Client: How does an antibody grip a surface where greasy and aromatic side chains lie among lysines and acids? My target is small ribosomal subunit protein cS23 from Euglena myxocylindracea.

Its sequence is: MQKFVWKVVCLENKIAICLDQQLADKTSPVTEYFFWPQSDAWDELNKLLESKPWITLSNRIFVLNILTDLINYWDEKKSFDQSDWPLLKEKFPDVVFIYIK

My starting Fv is: VH: EVQLVESGGGLVQPGGSLRLSCAASGFTFDLYSMNWVRQAPGKGLEWVGEIKSIPDGSTTHYAESVKGRFTISRDDSKNSLYLQMNSLKTEDTAVYYCAREPYGYGKSSGSGGYFDPWGQGTTVTVSS VL: DIVMTQTPLSLSVTPGQPASISCKSSQSLEPFIGLNLLNWVLQKPGQSPQRLIYEASNRSSGVPDRFSGSGSGTDFTLKISRVEAEDVGVYYCMQSFDLPTFGQGTKLEIK

The predicted pose of the binder on its target:
């Protein structure tokens, strides 16, 4: 049962990222959208997640490690085009990627 | 600098139609669910309906009191939200606010979000 | 629909004194222990509504720390430790667990 999901919206020169949590058959937001690379929100997200009593240390480490890997991969590629979809899904199977161009 | 500005309010007879607009600026409109909330004269706030973000499929949900009569749509190329009101009743007389939901996820109703910001409102009067 | 019930509906407070507003929901707004999908909204005279508190206890940016929210499940409280003249208006609770619904509002007046 997956409890937390990164949602990544692929934009022209940036990505919009937010964390959602699953509530049986619907989802609830954990964070607002932040935009990478325009905003370095890692420390703010760490503090935000730490402040939520239902999020365990283990869950916080898990989701932040995925975020770190996403950001590092973005910094290497400098863009996520629609043609990158198969590789993105292979590399990040637990992340929801959305292309709205 | 995030702004929502409603327009299109006015006086209309019962059974008539009216279309409200909400112009959005200062944020990436596509990413946000948008809502309509109304307030009858001297009364409290009443949620009217929502349209989900583009990533969440732009699905719509309505309060039971307006279902079948009101339609919410969005035009992302114009950063605009619309409320088409048909078969208007005197009970629909209210100030209508548009409101941004900073985050909402999924296609089902109730996203666990909140409304920020709200527009200034536009007044609809349904009277013979 | 989830029914939200506020008490009192009207409150008259001397400046500097505390105020407390209760909000009760017809069903639990707590899908996980510690997460409560309850918001507080303030509408000042002649203005549009503005967000005050989200997730029952989190203050929105720019909201003074004299405002605090608490509660869980079906019972929630908004407290103002020292009421100031700028706090006048109507306070609404709103649930976002399902299709949003609002309480009736509590009008706060000075003296």
């Amino acid at each position: 049962m997956q409890k937390f999901v990164w949602k990544v919206v692929c934009l022209e020169n940036k990505i919009a990222i937010c964390l959602d949590q699953q509530l049986a058959d619907k989802t609830s937001p954990v964070t607002e959208y932040f935009f990478w690379p325009q905003s370095d929100a890692w420390d703010e997200l760490n503090k935000l997640l730490e402040s939520k009593p239902w999020i365990t240390l283990s869950n916080r480490i898990f989701v932040l490690n995925i975020l770190t890997d996403l950001i590092n991969y973005w910094d290497e590629k400098k863009s996520f085009d629609q043609s990158d979809w198969p590789l993105l899904k292979e590399k990040f199977p637990d992340v929801v990627f959305i292309y709205i161009k | 600098e995030v702004q929502l500005v409603e327009s299109g309010g006015g006086l209309v007879q019962p059974g008539g139609s009216l279309r409200l607009s909400c112009a959005a600026s200062g944020f990436t409109f596509d990413l946000y669910s948008m809502n309509w909330v109304r307030q009858a004269p001297g009364k409290g706030l009443e949620w009217v309906g929502e349209i989900k973000s583009i990533p969440d499929g732009s699905t719509t949900h309505y309060a039971e009191s307006v279902k079948g009569r009101f339609t919410i749509s969005r035009d992302d190329s114009k950063n605009s939200l619309y409320l088409q009101m048909n078969s208007l009743k005197t009970e629909d007389t209210a100030v209508y606010y548009c409101a941004r939901e900073p985050y909402g996820y999924g296609k089902s109703s109730g996203s666990g979000g909140y409304f920020d910001p709200w527009g200034q409102g536009t007044t609809v009067t349904v009277s013979s | 629909d989830i029914v939200m019930t506020q008490t009192p509906l009207s409150l008259s407070v001397t400046p500097g004194q505390p105020a407390s507003i209760s909000c009760k929901s017809s069903q639990s707004l707590e899908p996980f222990i510690g997460l409560n999908l309850l918001n507080w909204v303030l509408q000042k005279p002649g203005q549009s509504p503005q967000r005050l508190i989200y997730e029952a206890s989190n203050r929105s940016s720019g909201v003074p720390d004299r405002f605090s929210g608490s509660g869980s499940g079906t019972d929630f409280t908004l407290k103002i430790s020292r009421v100031e003249a700028e706090d006048v208006g109507v306070y609404y609770c709103m649930q976002s667990f399902d299709l949003p619904t609002f309480g009736q509002g509590t009008k706060l007046e000075i003296k």

Consultant: It has to cover nonpolar patches without burying unpartnered charges. Every structure and binding effect here, however believable, is computed rather than measured. Numbering is sequential along each chain, with antibody residues marked heavy or light.

Client: Imagine a mutant differing from the start only by heavy p.Asp30Tyr/heavy p.Ser108Trp/light p.Phe32Lys. How does its affinity compare?

Consultant: Predicted affinity is comparable, so the start remains the working design. Heavy Trp108 reaches a broad target patch, including Phe34, Leu45 and Leu48, that serine misses, and heavy Tyr30 adds target Leu11. But the pose shifts, light Lys32 loses target Gln21, and heavy Tyr103 leaves target Thr31 and Glu32. Gains and losses may cancel.

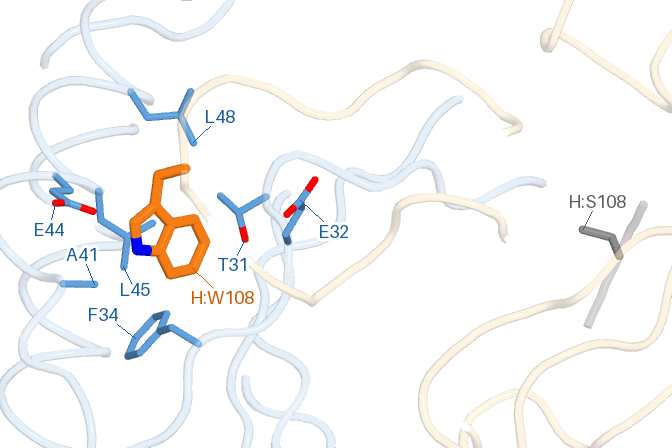
Heavy p.Ser108Trp, with the old binder laid onto the new pose, shows the old side chain gray, the new orange, and target residues including Phe34, Leu45 and Leu48 blue. In every panel, a dashed line is a polar contact in that particular model; the text goes by what most predictions agree on, which may be fewer bonds.

Client: Does heavy p.Asp30Ile/light p.Phe32Tyr bind more tightly?

Consultant: Yes, in prediction, and it becomes the working design. In CDR-H1, heavy Ile30 replaces an acid against target Ile100, plausibly a better nonpolar match. In CDR-L1, light Tyr32 keeps target Leu23 and Trp54, trades Gln21 for Gln2, and hydrogen-bonds to the Gln22 backbone. This mutant alone cannot divide the credit.

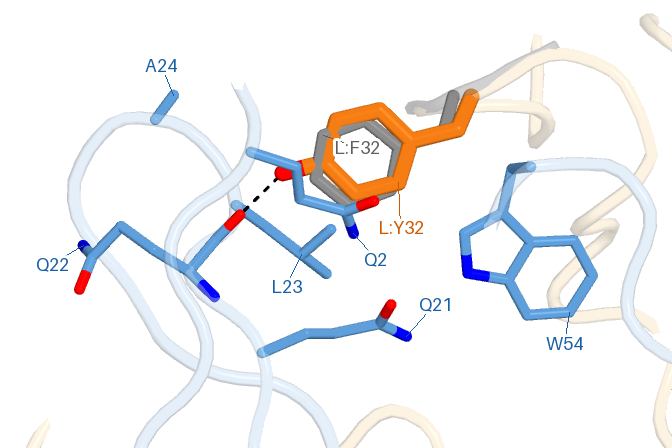
Light p.Phe32Tyr appears with target Gln2, Gln22, Leu23 and Trp54.

Client: Is binding preserved with heavy p.Thr28Phe?

Consultant: Yes, predicted binding is essentially preserved, and the working design stands. Threonine only grazes target Phe35, whereas the ring rests against it and Leu11. The contacts don't explain why that brings no gain.

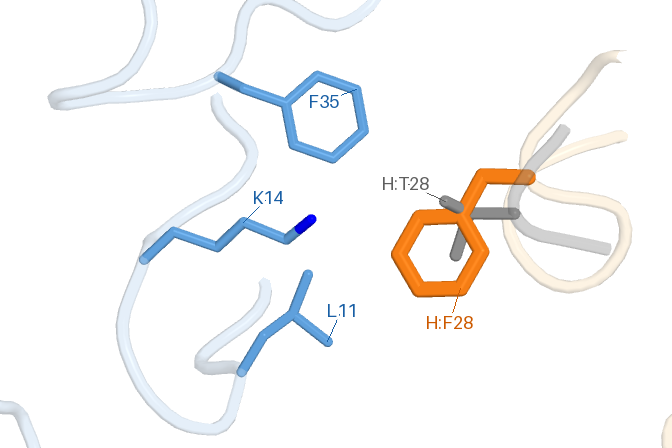
Heavy p.Thr28Phe appears with target Leu11, Lys14 and Phe35.

Client: Is it correct that heavy p.Pro55Met/p.Tyr105Ile/p.Gly106Tyr outperforms the working design?

Consultant: No, it is predicted to underperform and is dropped. Heavy Tyr106 gains the target strand from Lys26 to Pro29, but heavy Ile105 loosens contact with target Asp20 and Thr27. In CDR-H2, heavy Met55 loses target Val9, heavy Ile54 loses target Ile100, and heavy Asp56 loses its salt bridge to target Lys7. Proline's rigidity may hold that loop in place.

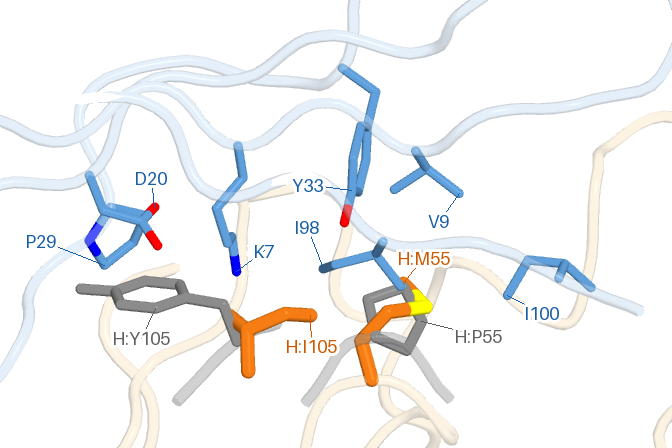
Heavy p.Pro55Met/p.Tyr105Ile appears with target Lys7, Val9, Asp20 and Ile98.

Client: Where does light p.Tyr32Phe land relative to the working design?

Consultant: On par in predicted binding, so tyrosine stays. Phenylalanine gives up the hydrogen bond and target Trp54, but lies against target Gln21 and Gln22. The hydroxyl seems dispensable. Since this mutant differs from the start only by heavy Ile30, that residue probably explains the earlier gain.

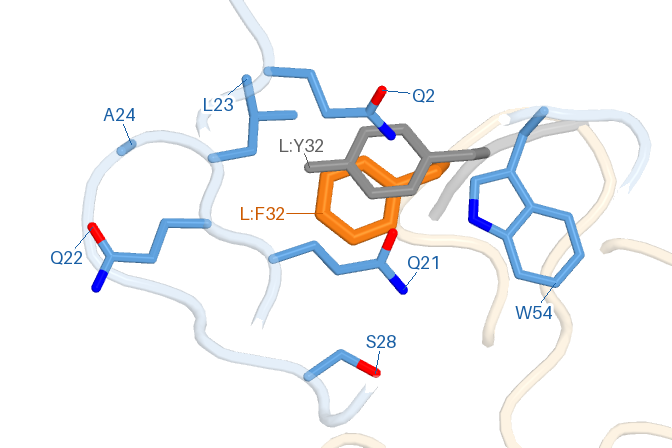
Light p.Tyr32Phe appears with target Gln21, Gln22, Leu23 and Trp54.

Client: Does heavy p.Tyr105Gly/light p.Tyr32Phe/light p.Ile33Pro help or hurt?

Consultant: It helps predicted binding slightly, and all three mutations carry forward. Heavy Gly105 surrenders tyrosine's contacts with target Asp20 and Thr27, while heavy Pro102 gains target Glu32. Light Phe32 again leaves target Trp54, now also reaching Ser28. Light Pro33, like isoleucine, only brushes target Trp54. Altered loop flexibility could be responsible, but the contacts don't settle it.

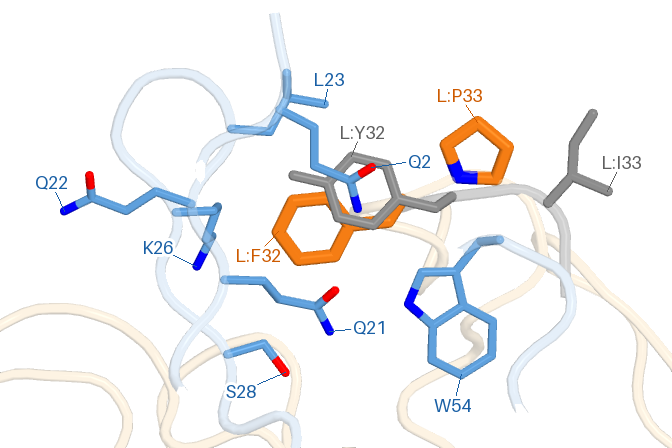
Light p.Tyr32Phe/p.Ile33Pro appears with target Gln21, Leu23, Ser28 and Trp54.

Client: Imagine adding only heavy p.Gly105Gln/heavy p.Ser109Lys/light p.Phe32Val. How does affinity compare?

Consultant: Computed affinity is roughly unchanged, and none is kept. Heavy Gln105 gains a hydrogen bond to target Lys7, while heavy Lys109 loses serine's bond to the target Thr27 backbone. The smaller light Val32 touches only target Gln2 and Trp54. It looks like an even trade.

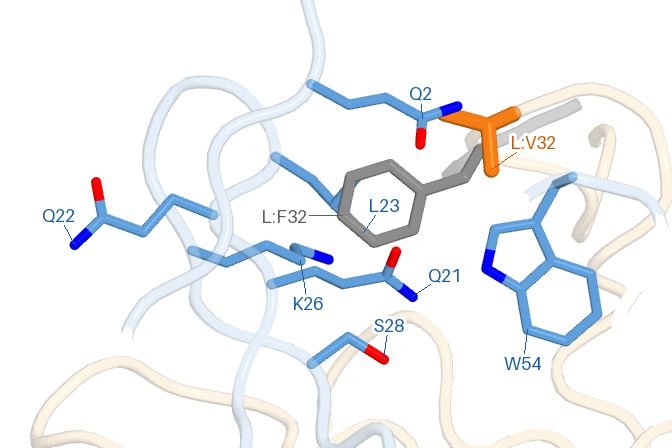
Light p.Phe32Val appears with target Gln2, Leu23 and Trp54.

Client: Does light p.Phe97Asp bind more tightly than the working design?

Consultant: Yes, it is predicted to, and it is kept. In CDR-L3, phenylalanine leans on target Lys26 and bonds to it through the backbone. Aspartate makes no lasting contact here, although light Phe32 picks up that lysine. An acid near a positive charge may be favorable, but direct contacts don't establish the cause.

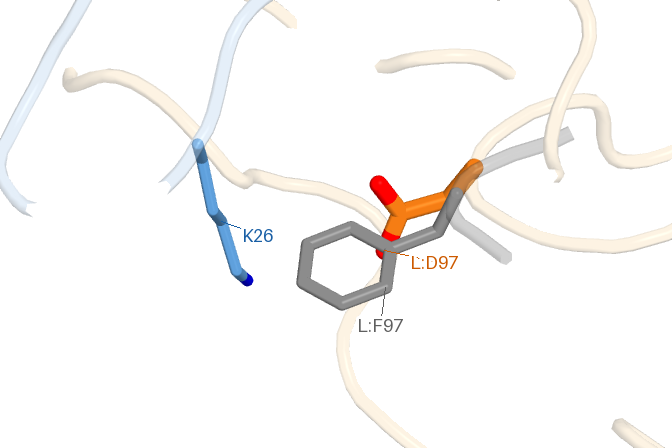
Light p.Phe97Asp appears with target Lys26.

Client: Is binding preserved with light p.Glu55Leu?

Consultant: Yes, essentially, in the model, and glutamate stays. The CDR-L2 salt bridge to target Lys52 disappears, and leucine finds no stable partner. Perhaps water competes enough to make that bridge worth little, or new contacts, such as heavy Ile30 against target Leu11, compensate.

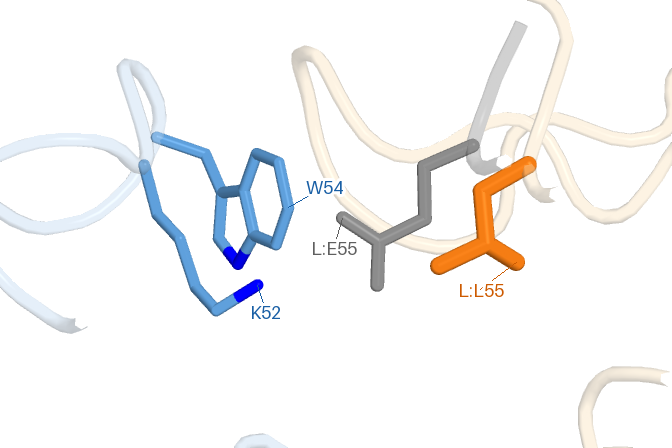
Light p.Glu55Leu appears with target Lys52 and Trp54.

Client: Is it fair to say heavy p.Tyr114Asn outperforms the working design?

Consultant: No, predicted performance is on par, so tyrosine stays. The shorter asparagine loses the hydrogen bond to target Glu32. New bonds from the CDR-H3 backbone to target Tyr33 and Asp20 may make up for it.

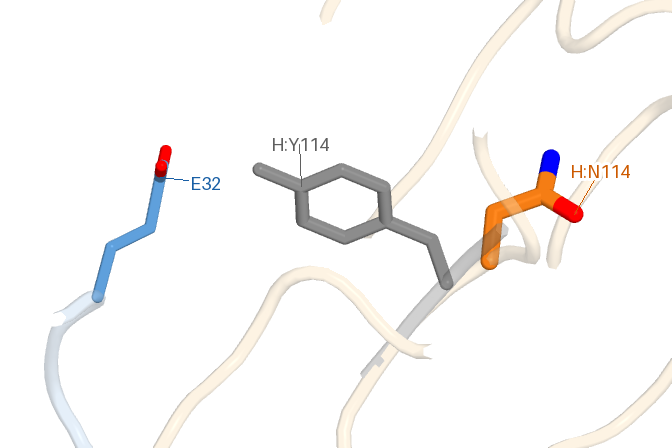
Heavy p.Tyr114Asn appears with target Glu32.

Client: Where does heavy p.Tyr32Trp/p.Pro55Val/p.Gly106Asn land?

Consultant: Below the working design in predicted binding, so it is set aside. Heavy Trp32, like tyrosine, hardly meets the target. Heavy Val55 exchanges target Ile100 for Lys7, and heavy Asn106 gains a hydrogen bond to target Thr27. The pose shifts, with heavy Tyr103 leaving target Thr31 and Glu32. Replacing proline and glycine may disturb loop shapes, though no mutation is isolated.

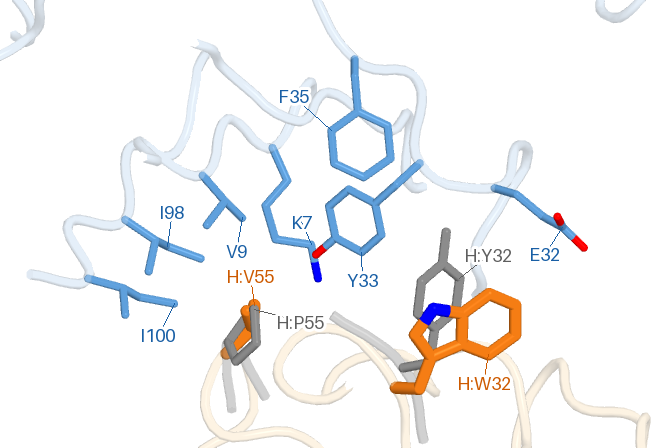
Heavy p.Tyr32Trp/p.Pro55Val appears with target Val9, Glu32, Ile98 and Ile100.

Client: Does heavy p.Pro102Arg/heavy p.Tyr103Lys/light p.Leu35Val help or hurt?

Consultant: It hurts predicted binding and is dropped. Heavy Arg102 and heavy Lys103 add salt bridges to target Glu32 and Asp20, respectively, and light Val35 retains target Trp54. However, heavy Lys103 sits near target Lys7, the pose moves, and heavy Ile30 loses target Ile100. Repulsion and the cost of stripping water from charges may outweigh the bridges.

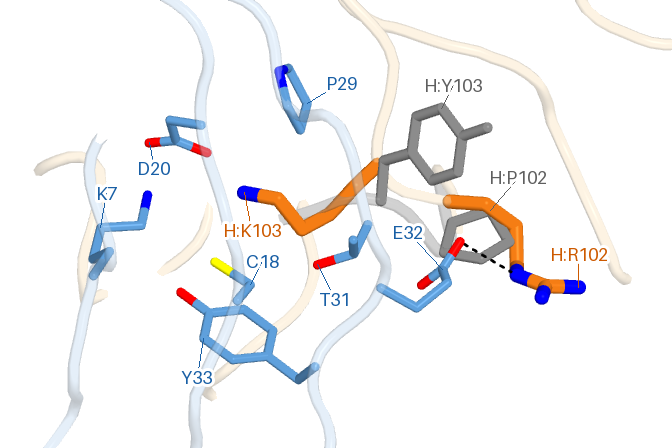
Heavy p.Pro102Arg/p.Tyr103Lys appears with target Lys7, Asp20 and Glu32.

Client: Picture the working design with heavy p.Tyr103Gly/light p.Phe32Tyr/light p.Leu37Phe. How does its affinity compare?

Consultant: Predicted affinity is higher, making this the working design. Light Phe37 presses against target Leu23 and Ser28, where leucine only skims Ser28. Light Tyr32 contacts just target Gln2 and Trp54. Heavy Gly103 gives up the ring's packing on target Pro29, Thr31 and Glu32, while the backbones of heavy Gly105 and heavy Gly110 bond to target Asp20 and Lys26. Removing bulk may let CDR-H3 settle, but the credit belongs to the set.

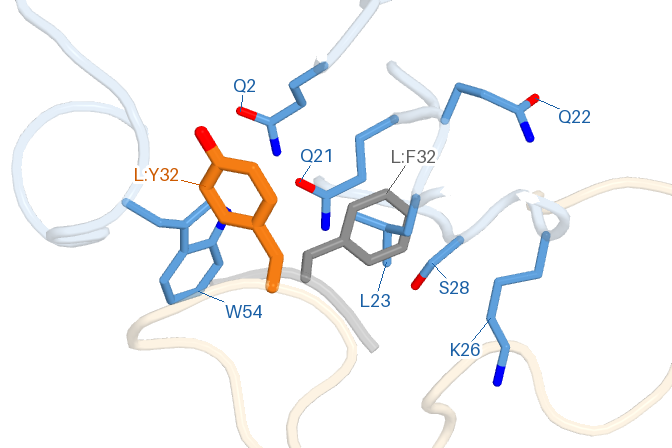
Light p.Phe32Tyr appears with target Gln2, Leu23 and Trp54.

Client: Does heavy p.Thr28Asp/p.Gly105Leu/p.Gly112His bind more tightly?

Consultant: No, far less tightly by prediction, and it is discarded. Heavy Asp28 adds a salt bridge to target Lys14, and heavy Leu105 adds packing around target Lys7 and Asp20. Heavy His112 finds no steady partner, where glycine grazes target Ser28. Heavy Gly110 loses its bond to target Lys26, and heavy Pro102 leaves target Glu32. Replacing glycines may strain the loop, but the contacts don't explain so large a fall.

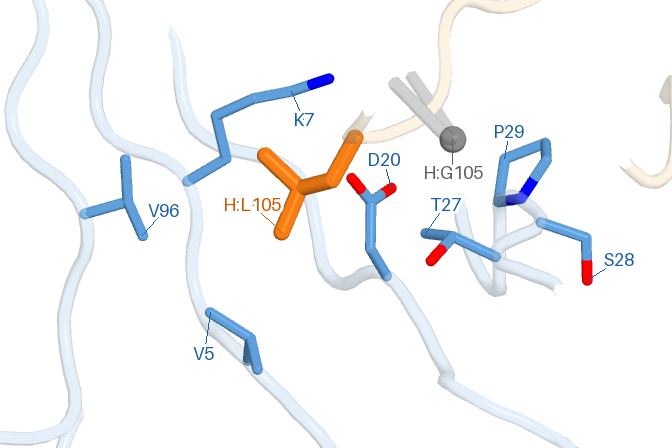
Heavy p.Gly105Leu appears with target Val5, Lys7, Asp20, Thr27 and Val96.

Client: Which design comes out best overall?

Consultant: The one carrying heavy p.Asp30Ile/p.Tyr103Gly/p.Tyr105Gly and light p.Phe32Tyr/p.Ile33Pro/p.Leu37Phe/p.Phe97Asp. Its predicted binding is far better than the start's, and its interface is modelled with confidence.

Its sequence is: VH: EVQLVESGGGLVQPGGSLRLSCAASGFTFILYSMNWVRQAPGKGLEWVGEIKSIPDGSTTHYAESVKGRFTISRDDSKNSLYLQMNSLKTEDTAVYYCAREPGGGGKSSGSGGYFDPWGQGTTVTVSS VL: DIVMTQTPLSLSVTPGQPASISCKSSQSLEPYPGLNFLNWVLQKPGQSPQRLIYEASNRSSGVPDRFSGSGSGTDFTLKISRVEAEDVGVYYCMQSDDLPTFGQGTKLEIK

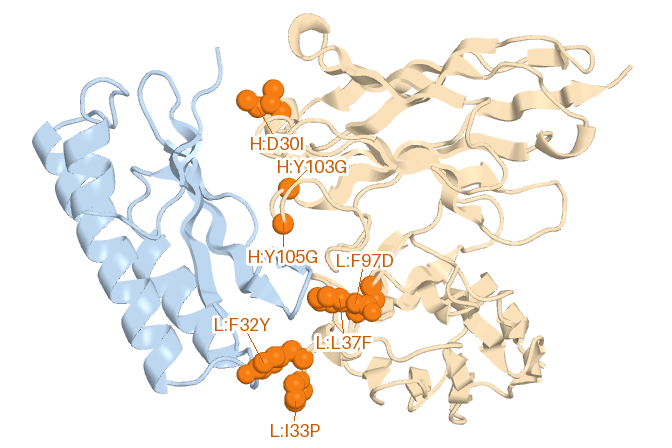
The whole final complex shows the target pale blue, the binder pale orange, and side chains differing from the start as orange spheres.

Client: So what does this target want from a binder?

Consultant: The predictions favor nonpolar cover on two patches. Heavy Leu31, Ile54 and Pro55 cover the target's Val9, Tyr33, Phe35, Ile98 and Ile100. Nearby, isoleucine beats aspartate at heavy 30, although its own contact comes and goes. Light Pro31, Tyr32, Leu35 and Phe37 cover target Leu23 and Trp54, with phenylalanine serving about as well as tyrosine at light 32.

They also favor acids facing lysines: heavy Asp56 at target Lys7, and light Asp97, which does form a salt bridge with target Lys26 in the final model. The polar contacts of light Glu55 and heavy Tyr114 each look dispensable. In CDR-H3, they favor a glycine-rich loop whose backbone bonds to target Asp20, Lys26 and Ser28.

The warnings come from combined mutations, so they are tentative: avoid replacing heavy Pro55, putting positive charge beside target Lys7, or adding bulk at heavy Gly106 or Gly112. Extra contacts alone often leave predicted binding no better.